Editing a minibinder against a putative pre-16S rRNA nuclease

An arginine set between two prolines was the most distinctive residue of this site, lying just beyond a largely hydrophobic loop. The target was a putative pre-16S rRNA nuclease from a Candidatus Saccharibacteria bacterium, and the binder was a helical protein of 69 residues. Nothing was assayed: all structures and effects on binding were predicted by a model.

Target sequence: MTQREYILGIDYGAQRVGVAVAHEVARLPRPLQTLKNDGSLMQQLEVLVNQESVARIVVGVPRNMDGSSSEQSSACEAFANELGGRVDVPVQTFDETLSSVEAEAALKRIGKPYSKPDIDAMAASLILERYITEGANA

Starting binder: QSAAELLEEQKRRLREELYPILDERQFERLMRNFDEYAEETGGDSEKLEDLYYEMFDTAYKFYEYRLRQ

The two are predicted to dock like this:
């Protein structure tokens, strides 16, 4: 039987959704892929949950620097709630700021050509990295 | 080979192979996670071997991405 041992990280955007994974014990996040935000999104995520043996999902929620919400924050929270109704694993949100800027900076340090979808997948990976780092104190 | 000897060999191999390709924080987290899993599973060699190979697979996928020209 396949055990569910992975954490799926999501960077939700209006046009594209970045996806990353990390093993629950190894805790080394990596970019996985970027999906179009269209009518097939939820079905594709349900498939990924099974294919990647996902145990839980973390959705990044951007916050203003003062901690206040925005329209994008509300969209991310609504997406997380909808996804939680579609999958049989826990879905939680994680507050973050400026992940797209940091994702592009990380790709620039690697020194290889990259596209906008690469930025989204890397942002999801950085969301997981922060989630894991902040959770390590528990 | 005893379970304790296998565990120490796995840790030595993780250190030797992954320390050069991970940053220090990631490597220290990885080693701590391996130790904790060994304790949680009572040193179950099959479970530790599975985690051992997963750690190599994950680390090399990211490292290989960084090395492509």
């Amino acid at each position: 039987m396949t055990q569910r041992e992975y954490i799926l990280g999501i960077d939700y955007g209006a046009q594209r959704v970045g996806v990353a994974v990390a093993h629950e014990v190894a805790r080394l996040p990596r970019p996985l892929q970027t999906l179009k935000n269209d009518g097939s999104l939820m079905q594709q995520l349900e498939v990924l949950v099974n294919q990647e043996s996902v145990a839980r999902i973390v959705v990044g929620v951007p916050r203003n620097m003062d901690g206040s919400s925005s329209e994008q924050s509300s969209a991310c929270e609504a997406f997380a709630n909808e996804l939680g109704g579609r999958v049989d694993v826990p879905v939680q949100t994680f507050d973050e700021t400026l992940s797209s800027v940091e994702a592009e900076a990380a790709l620039k340090r690697i020194g290889k050509p990259y596209s906008k979808p690469d930025i989204d997948a890397m942002a999801a990976s950085l969301i997981l990295e922060r989630y894991i780092t902040e959770g390590a104190n528990a | 080979q005893s379970a304790a000897e296998l565990l120490e060999e796995q840790k030595r191999r993780l250190r030797e192979e992954l320390y050069p390709i991970l940053d220090e924080r990631q490597f220290e987290r990885l080693m701590r996670n391996f130790d904790e899993y060994a304790e949680e599973t009572g040193g179950d060699s099959e479970k530790l071997e599975d985690l051992y190979y997963e750690m190599f697979d994950t680390a090399y996928k990211f490292y290989e991405y960084r090395l492509r020209q």

The binder's second helix lay along the target's V25 to L28 loop and reached E129. Its third helix ran from the target's Y6 and H23, past that arginine, R30, to I110. Each mutant was made from the running best, initially the starting binder, and compared with it.

R29F, in the second helix, left predicted affinity about level and was not kept. The arginine had formed a salt bridge with the target's E129 and a hydrogen bond to the backbone of R27. Phenylalanine instead rested against L28, P29 and E129, while the binder's N33 picked up a bond to the R27 backbone. These gains may have offset the losses.

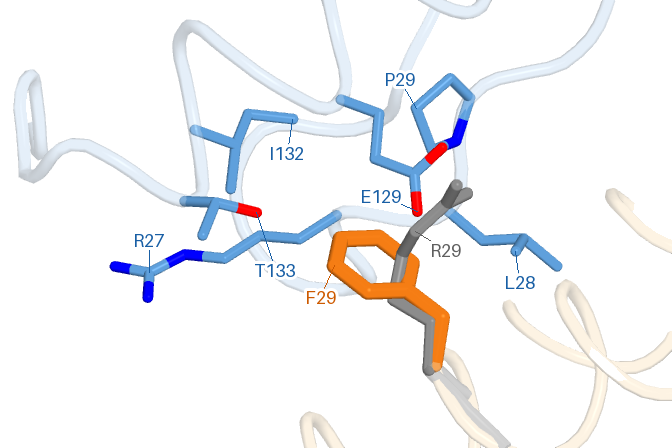
R29F near the target's R27, L28, P29 and E129, with the old binder overlaid on the new pose: old side chain gray, new one orange, target residues blue. Only one of the repeated predictions is pictured each time, with dashes for its possible hydrogen bonds; the text goes by what most predictions agree on, which may be fewer bonds.

N33M, one turn further along, was inferior by the score. Asparagine had touched the target's V25 and hydrogen-bonded to its backbone. Methionine has no side-chain donor for that bond, which may be why the model could not place this mutant with confidence.

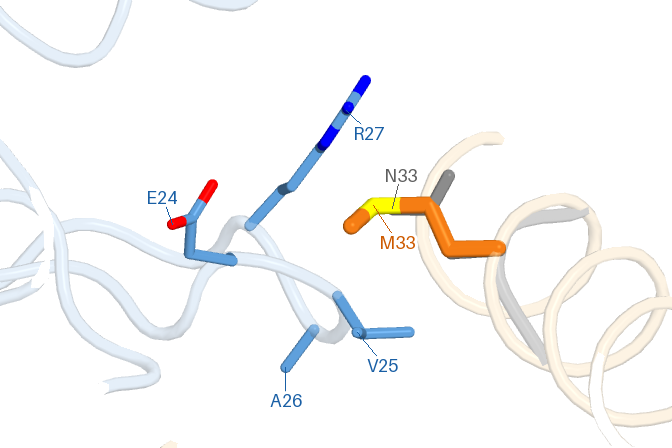
N33M overlaid on the earlier design's pose, beside the target's V25, A26 and R27.

With N33K, predicted affinity also fell, and the pose was again uncertain. Lysine can donate hydrogen bonds, but its flexible, charged tip was perhaps a poor partner for the target's V25 backbone, especially near the positive R27. The starting binder remained the running best.

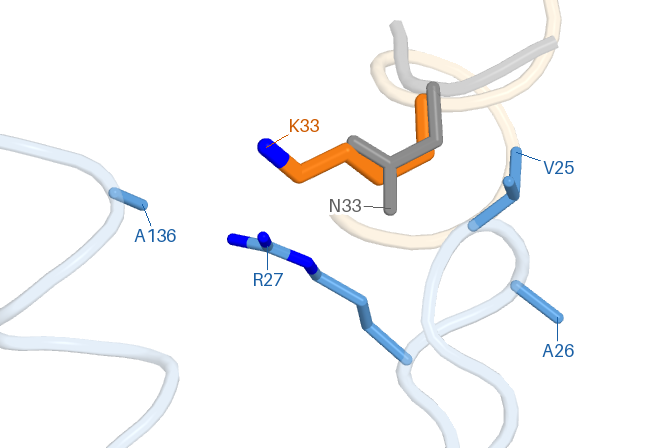
N33K beside the target's V25, A26 and R27.

T58Q+R66L, both in the third helix, was far superior by the score and became the running best. Threonine had simply leaned on the target's L28, whereas the longer glutamine touched Y6 and hydrogen-bonded to both Y6 and R30. Leucine kept the arginine's contact with I110, offering that hydrophobic residue an uncharged partner. Both changes made chemical sense, but neither could be credited alone.

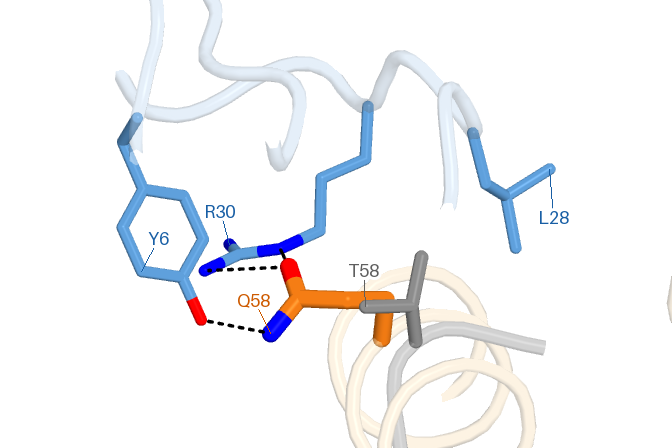
T58Q among the target's Y6, L28 and R30.

Y65E, late in the third helix, sent predicted affinity sharply down. Tyrosine had covered the target's P31 and hydrogen-bonded to D118. The mutant had no reliable pose, plausibly because glutamate removed the ring and brought a negative charge toward that aspartate.

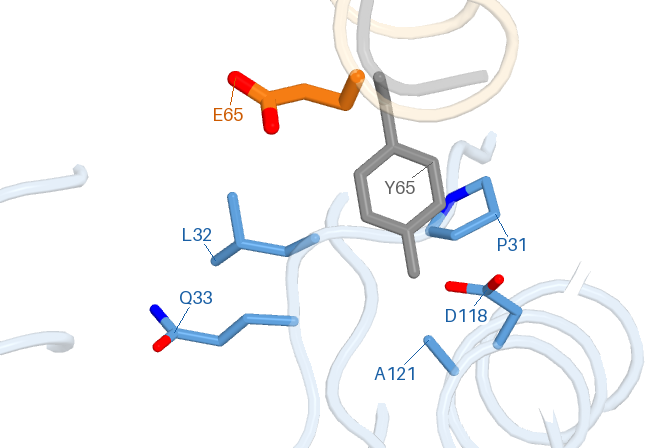
Y65E near the target's P31, L32 and D118.

L66Y was inferior by the score. Tyrosine retained leucine's contact with the target's I110 and also reached M122, but the binder shifted. Its F62 left R30 and P31 for L28, and its L51 came away from A26. The ring seemed to fit only at the expense of packing elsewhere.

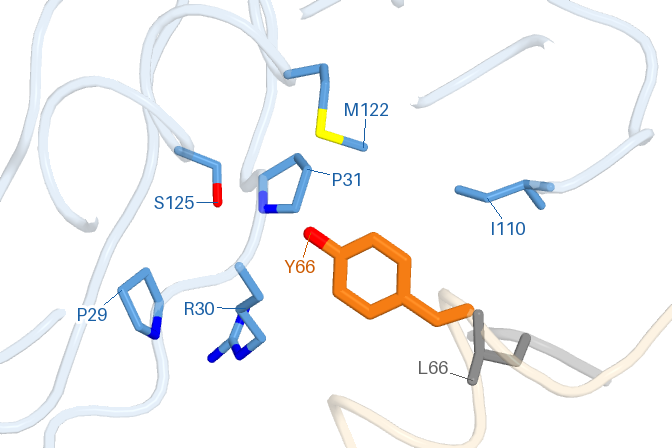
L66Y near the target's I110 and M122, with the old binder overlaid on the new pose.

L67Q made no real difference to predicted affinity and was set aside. Leucine and glutamine alike only grazed the target's K112, so this position at the end of the third helix probably contributed little.

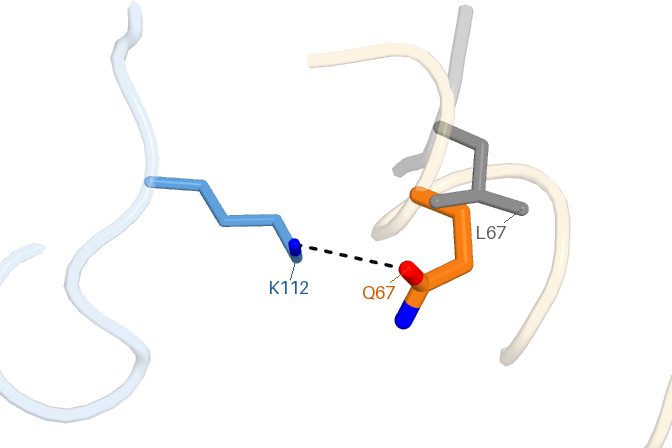
L67Q beside the target's K112.

For Q58N+L66R, predicted affinity fell steeply, and no trustworthy pose emerged. Asparagine is one carbon shorter than glutamine and may have been unable to bridge the target's Y6 and R30, while arginine put a charge back where leucine had met I110. The starting binder had held a pose with that same arginine, which cast suspicion on the asparagine, though the pair's loss could not be apportioned.

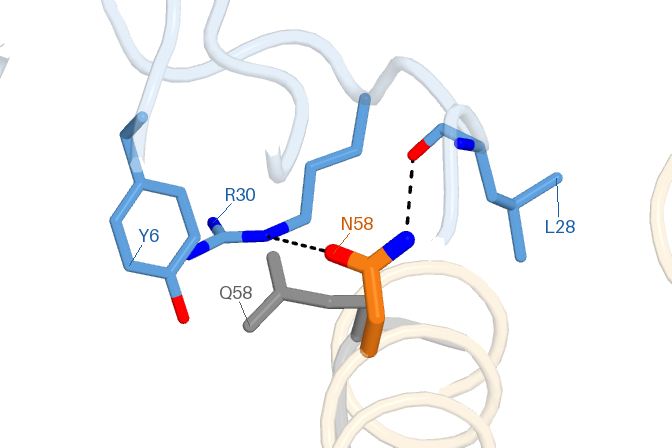
Q58N with the target's Y6, L28 and R30.

K61D, in the third helix, proved far inferior by the score. Lysine had lain against the target's R30 despite their like charges, so an acid might have seemed a natural partner. Yet the model found no convincing pose. Perhaps lysine's long hydrocarbon stem supplied packing that aspartate, short and poorly suited to helices, could not.

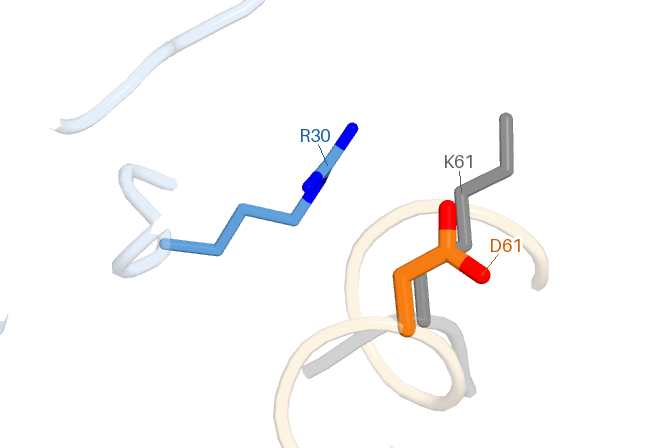
K61D next to the target's R30.

E54T raised predicted affinity, and this mutant became the running best. Glutamate, in the third helix, had hydrogen-bonded to the target's Y6 and touched H23 and A26. Threonine kept only the H23 contact, and the binder's Q69 also left D118. The contacts did not explain the gain, though an uncharged side chain may have been less costly to bury here.

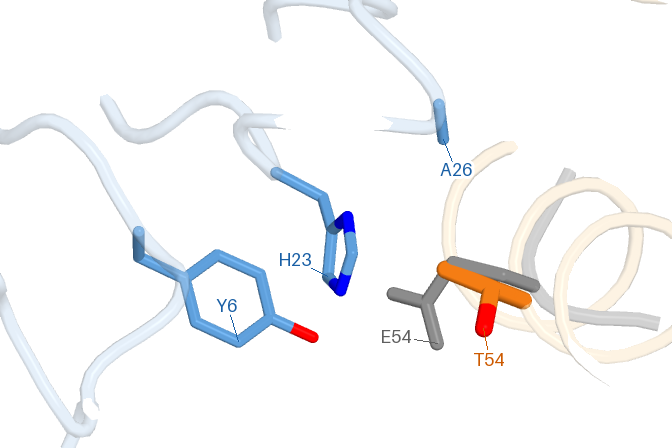
E54T near the target's Y6, H23 and A26.

N33W produced a large rise in predicted affinity and was carried forward. Asparagine had by now been bonding to the backbones of the target's V25 and A26 and touching R27. Tryptophan kept the V25 bond and the R27 contact, while the binder's Q26 gained a hydrogen bond to E129 and its R29 one to the R27 backbone. Unlike methionine or lysine, tryptophan carries a donor on a broad, rigid ring, which probably suited both the loop backbone and the neighbouring arginine.

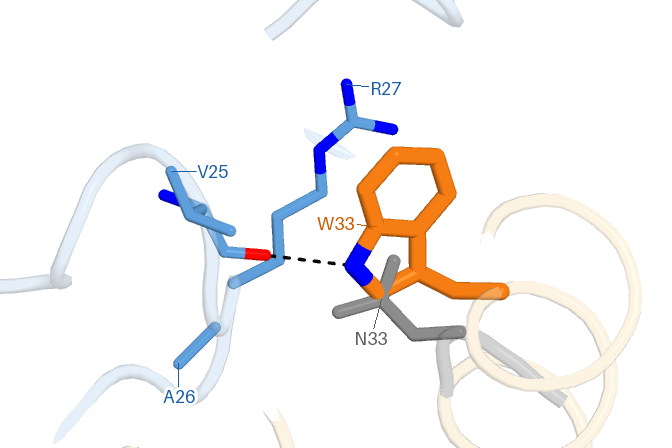
N33W against the target's V25, A26 and R27.

Y65W was about even by the score and was not adopted. Tryptophan gave up tyrosine's hydrogen bond to the target's D118 and its contact with L32, but stayed against P31 and D118 and reached L107 and A121. Wider packing apparently made up for the bond.

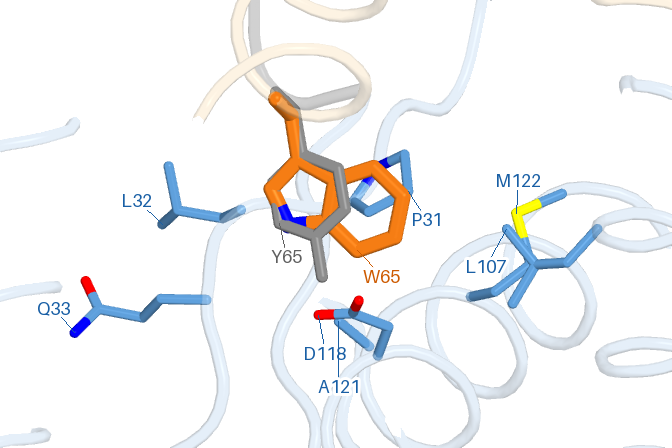
Y65W among the target's P31, L32, L107, D118 and A121.

T54I+Y65W likewise left predicted affinity essentially unchanged, so the running best stood. Isoleucine touched the target's H23 and A26, as threonine did in the running best, although the binder's Q58 lost touch with H23. Tryptophan repeated its earlier contacts. Since Y65W alone had been neutral, position 54 seemed not to need threonine's hydroxyl.

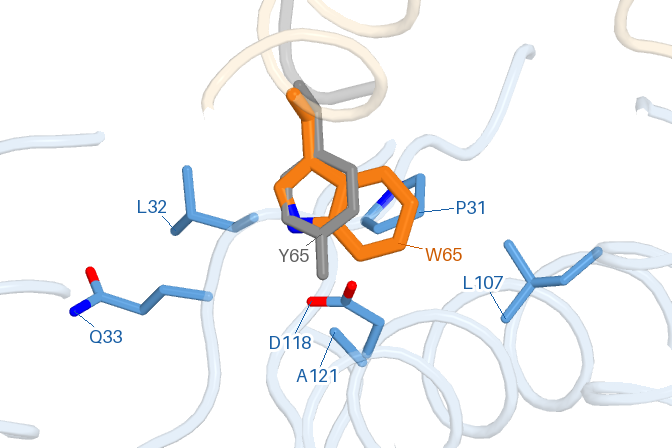
Y65W, from the double mutant, near the target's P31, L107, D118 and A121.

Q26E, in the second helix, was comparable by the score and was dropped. Glutamine had hydrogen-bonded to the target's E129. Glutamate formed a salt bridge with R109 but sat close to the like charge of E129, so attraction and repulsion may have cancelled.

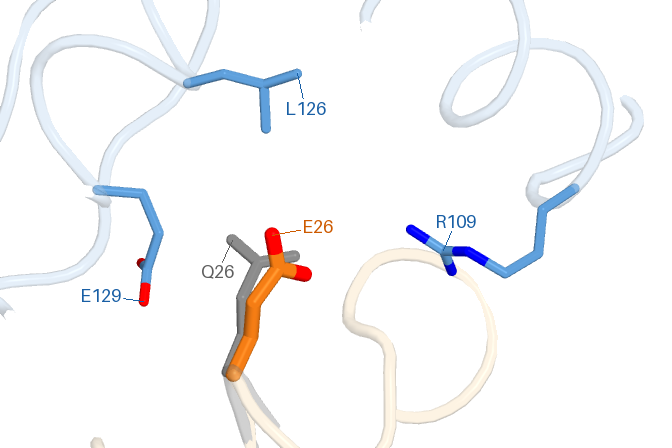
Q26E with the target's R109 and E129.

Predicted affinity held steady with M55I, which was not retained. Both hydrophobic side chains met the target's A26 from the third helix. Elsewhere, the binder's P20 backbone gained a hydrogen bond to R109, while its Q26 lost the bond to E129 and its L30 left L28, with no evident net effect.

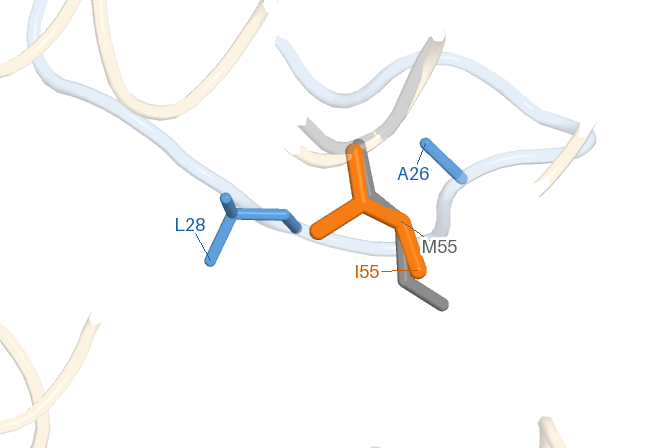
M55I near the target's A26 and L28.

R29M lowered predicted affinity. Arginine had bonded to the target's R27 backbone, paired with E129 and touched T133, whereas methionine only rested on E129. The binder's R25 took up a salt bridge with E129, and its Q26 lost its bond there. Phenylalanine had been tolerated in the starting binder, so charge was probably not the whole explanation: methionine supplied neither arginine's bonds nor the ring's packing on L28 and P29.

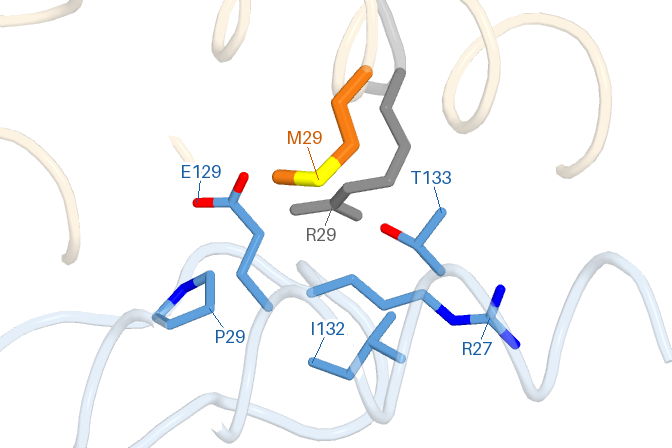
R29M near the target's R27, P29, E129 and T133.

R13Q tied with the running best by the score and did not replace it. Neither side chain at this first-helix position made lasting contact with the target, consistent with its lying outside the interface.

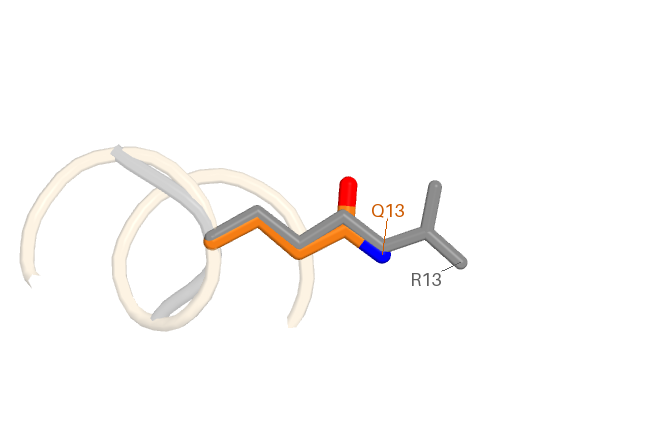
R13Q, with no target residue close enough to be drawn.

F62H was markedly inferior by the score. From the third helix, phenylalanine had lain against the target's R30, P31 and M122. Histidine kept R30 and P31 but lost M122, and the binder's Y65 no longer packed against D118. A smaller, more polar ring probably filled this largely hydrophobic patch less well.

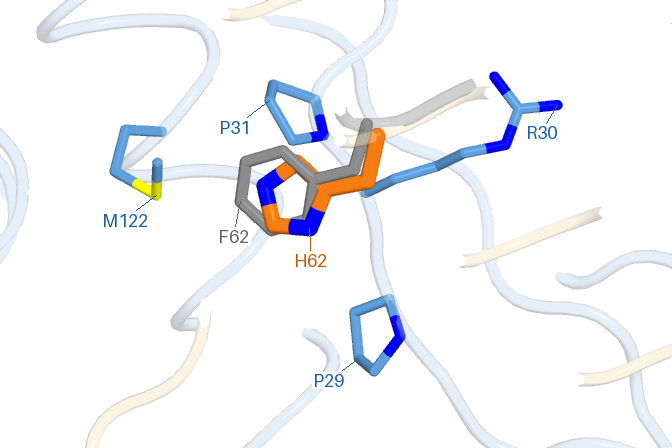
F62H among the target's R30, P31 and M122.

L18V, in the first helix, caused a large fall in predicted affinity. Leucine had only brushed the target's L28, and valine made no persistent contact. The binder's Q26 lost its bond to E129, while its R25, F62 and L66 gained contacts with E129, I110 and K112, respectively. These changes hardly explained so large a loss; leucine may have supported the binder's own helical packing.

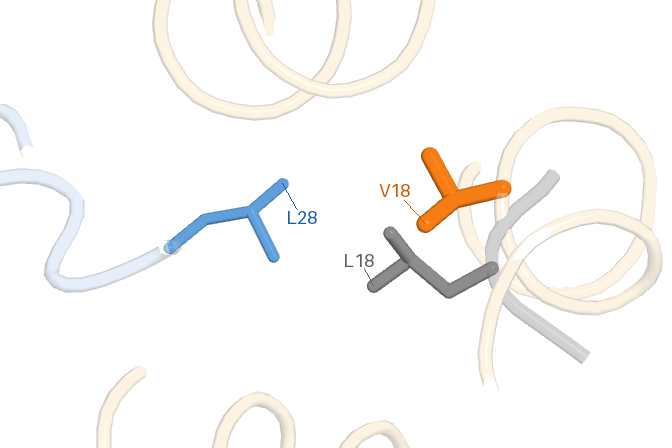
L18V near the target's L28.

The best design overall carried N33W+E54T+T58Q+R66L. It was far superior to the starting binder by the score, and its interface was predicted with confidence.

Final binder: QSAAELLEEQKRRLREELYPILDERQFERLMRWFDEYAEETGGDSEKLEDLYYTMFDQAYKFYEYLLRQ

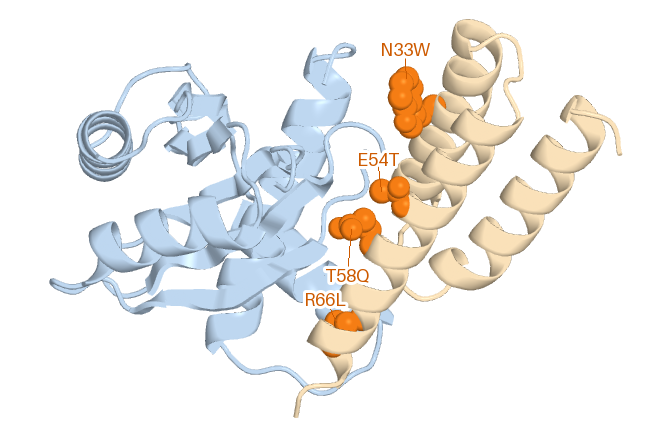
The whole final complex, with the target pale blue, the binder pale orange and the side chains that differ from the start as orange spheres.

Taken together, the predictions favored a binder that covered the target's loop from V25 onward and the adjoining R30 and P31. At binder position 33, they preferred tryptophan, bonded to the V25 backbone and lying against R27. Glutamine at 58, bridging the target's Y6 and R30, was favored together with leucine at 66 against I110. They also favored phenylalanine at 62 over the target's P31 and M122, tyrosine or tryptophan at 65 beside P31 and D118, and an uncharged threonine or isoleucine at 54 near H23. Arginine at 29, facing the target's E129, and lysine at 61, along R30, were worth keeping, as was leucine at 18 despite its slight contact. Binder positions 13, 26, 55 and 67 tolerated the edits tried.

The predictions argued against acids at 54, 61 and 65, methionine or lysine at 33, methionine at 29, histidine at 62, tyrosine at 66, valine at 18, and asparagine at 58 paired with arginine at 66. Across the site, they tended to favor close packing with well-placed hydrogen bonds over simple matching of opposite charges.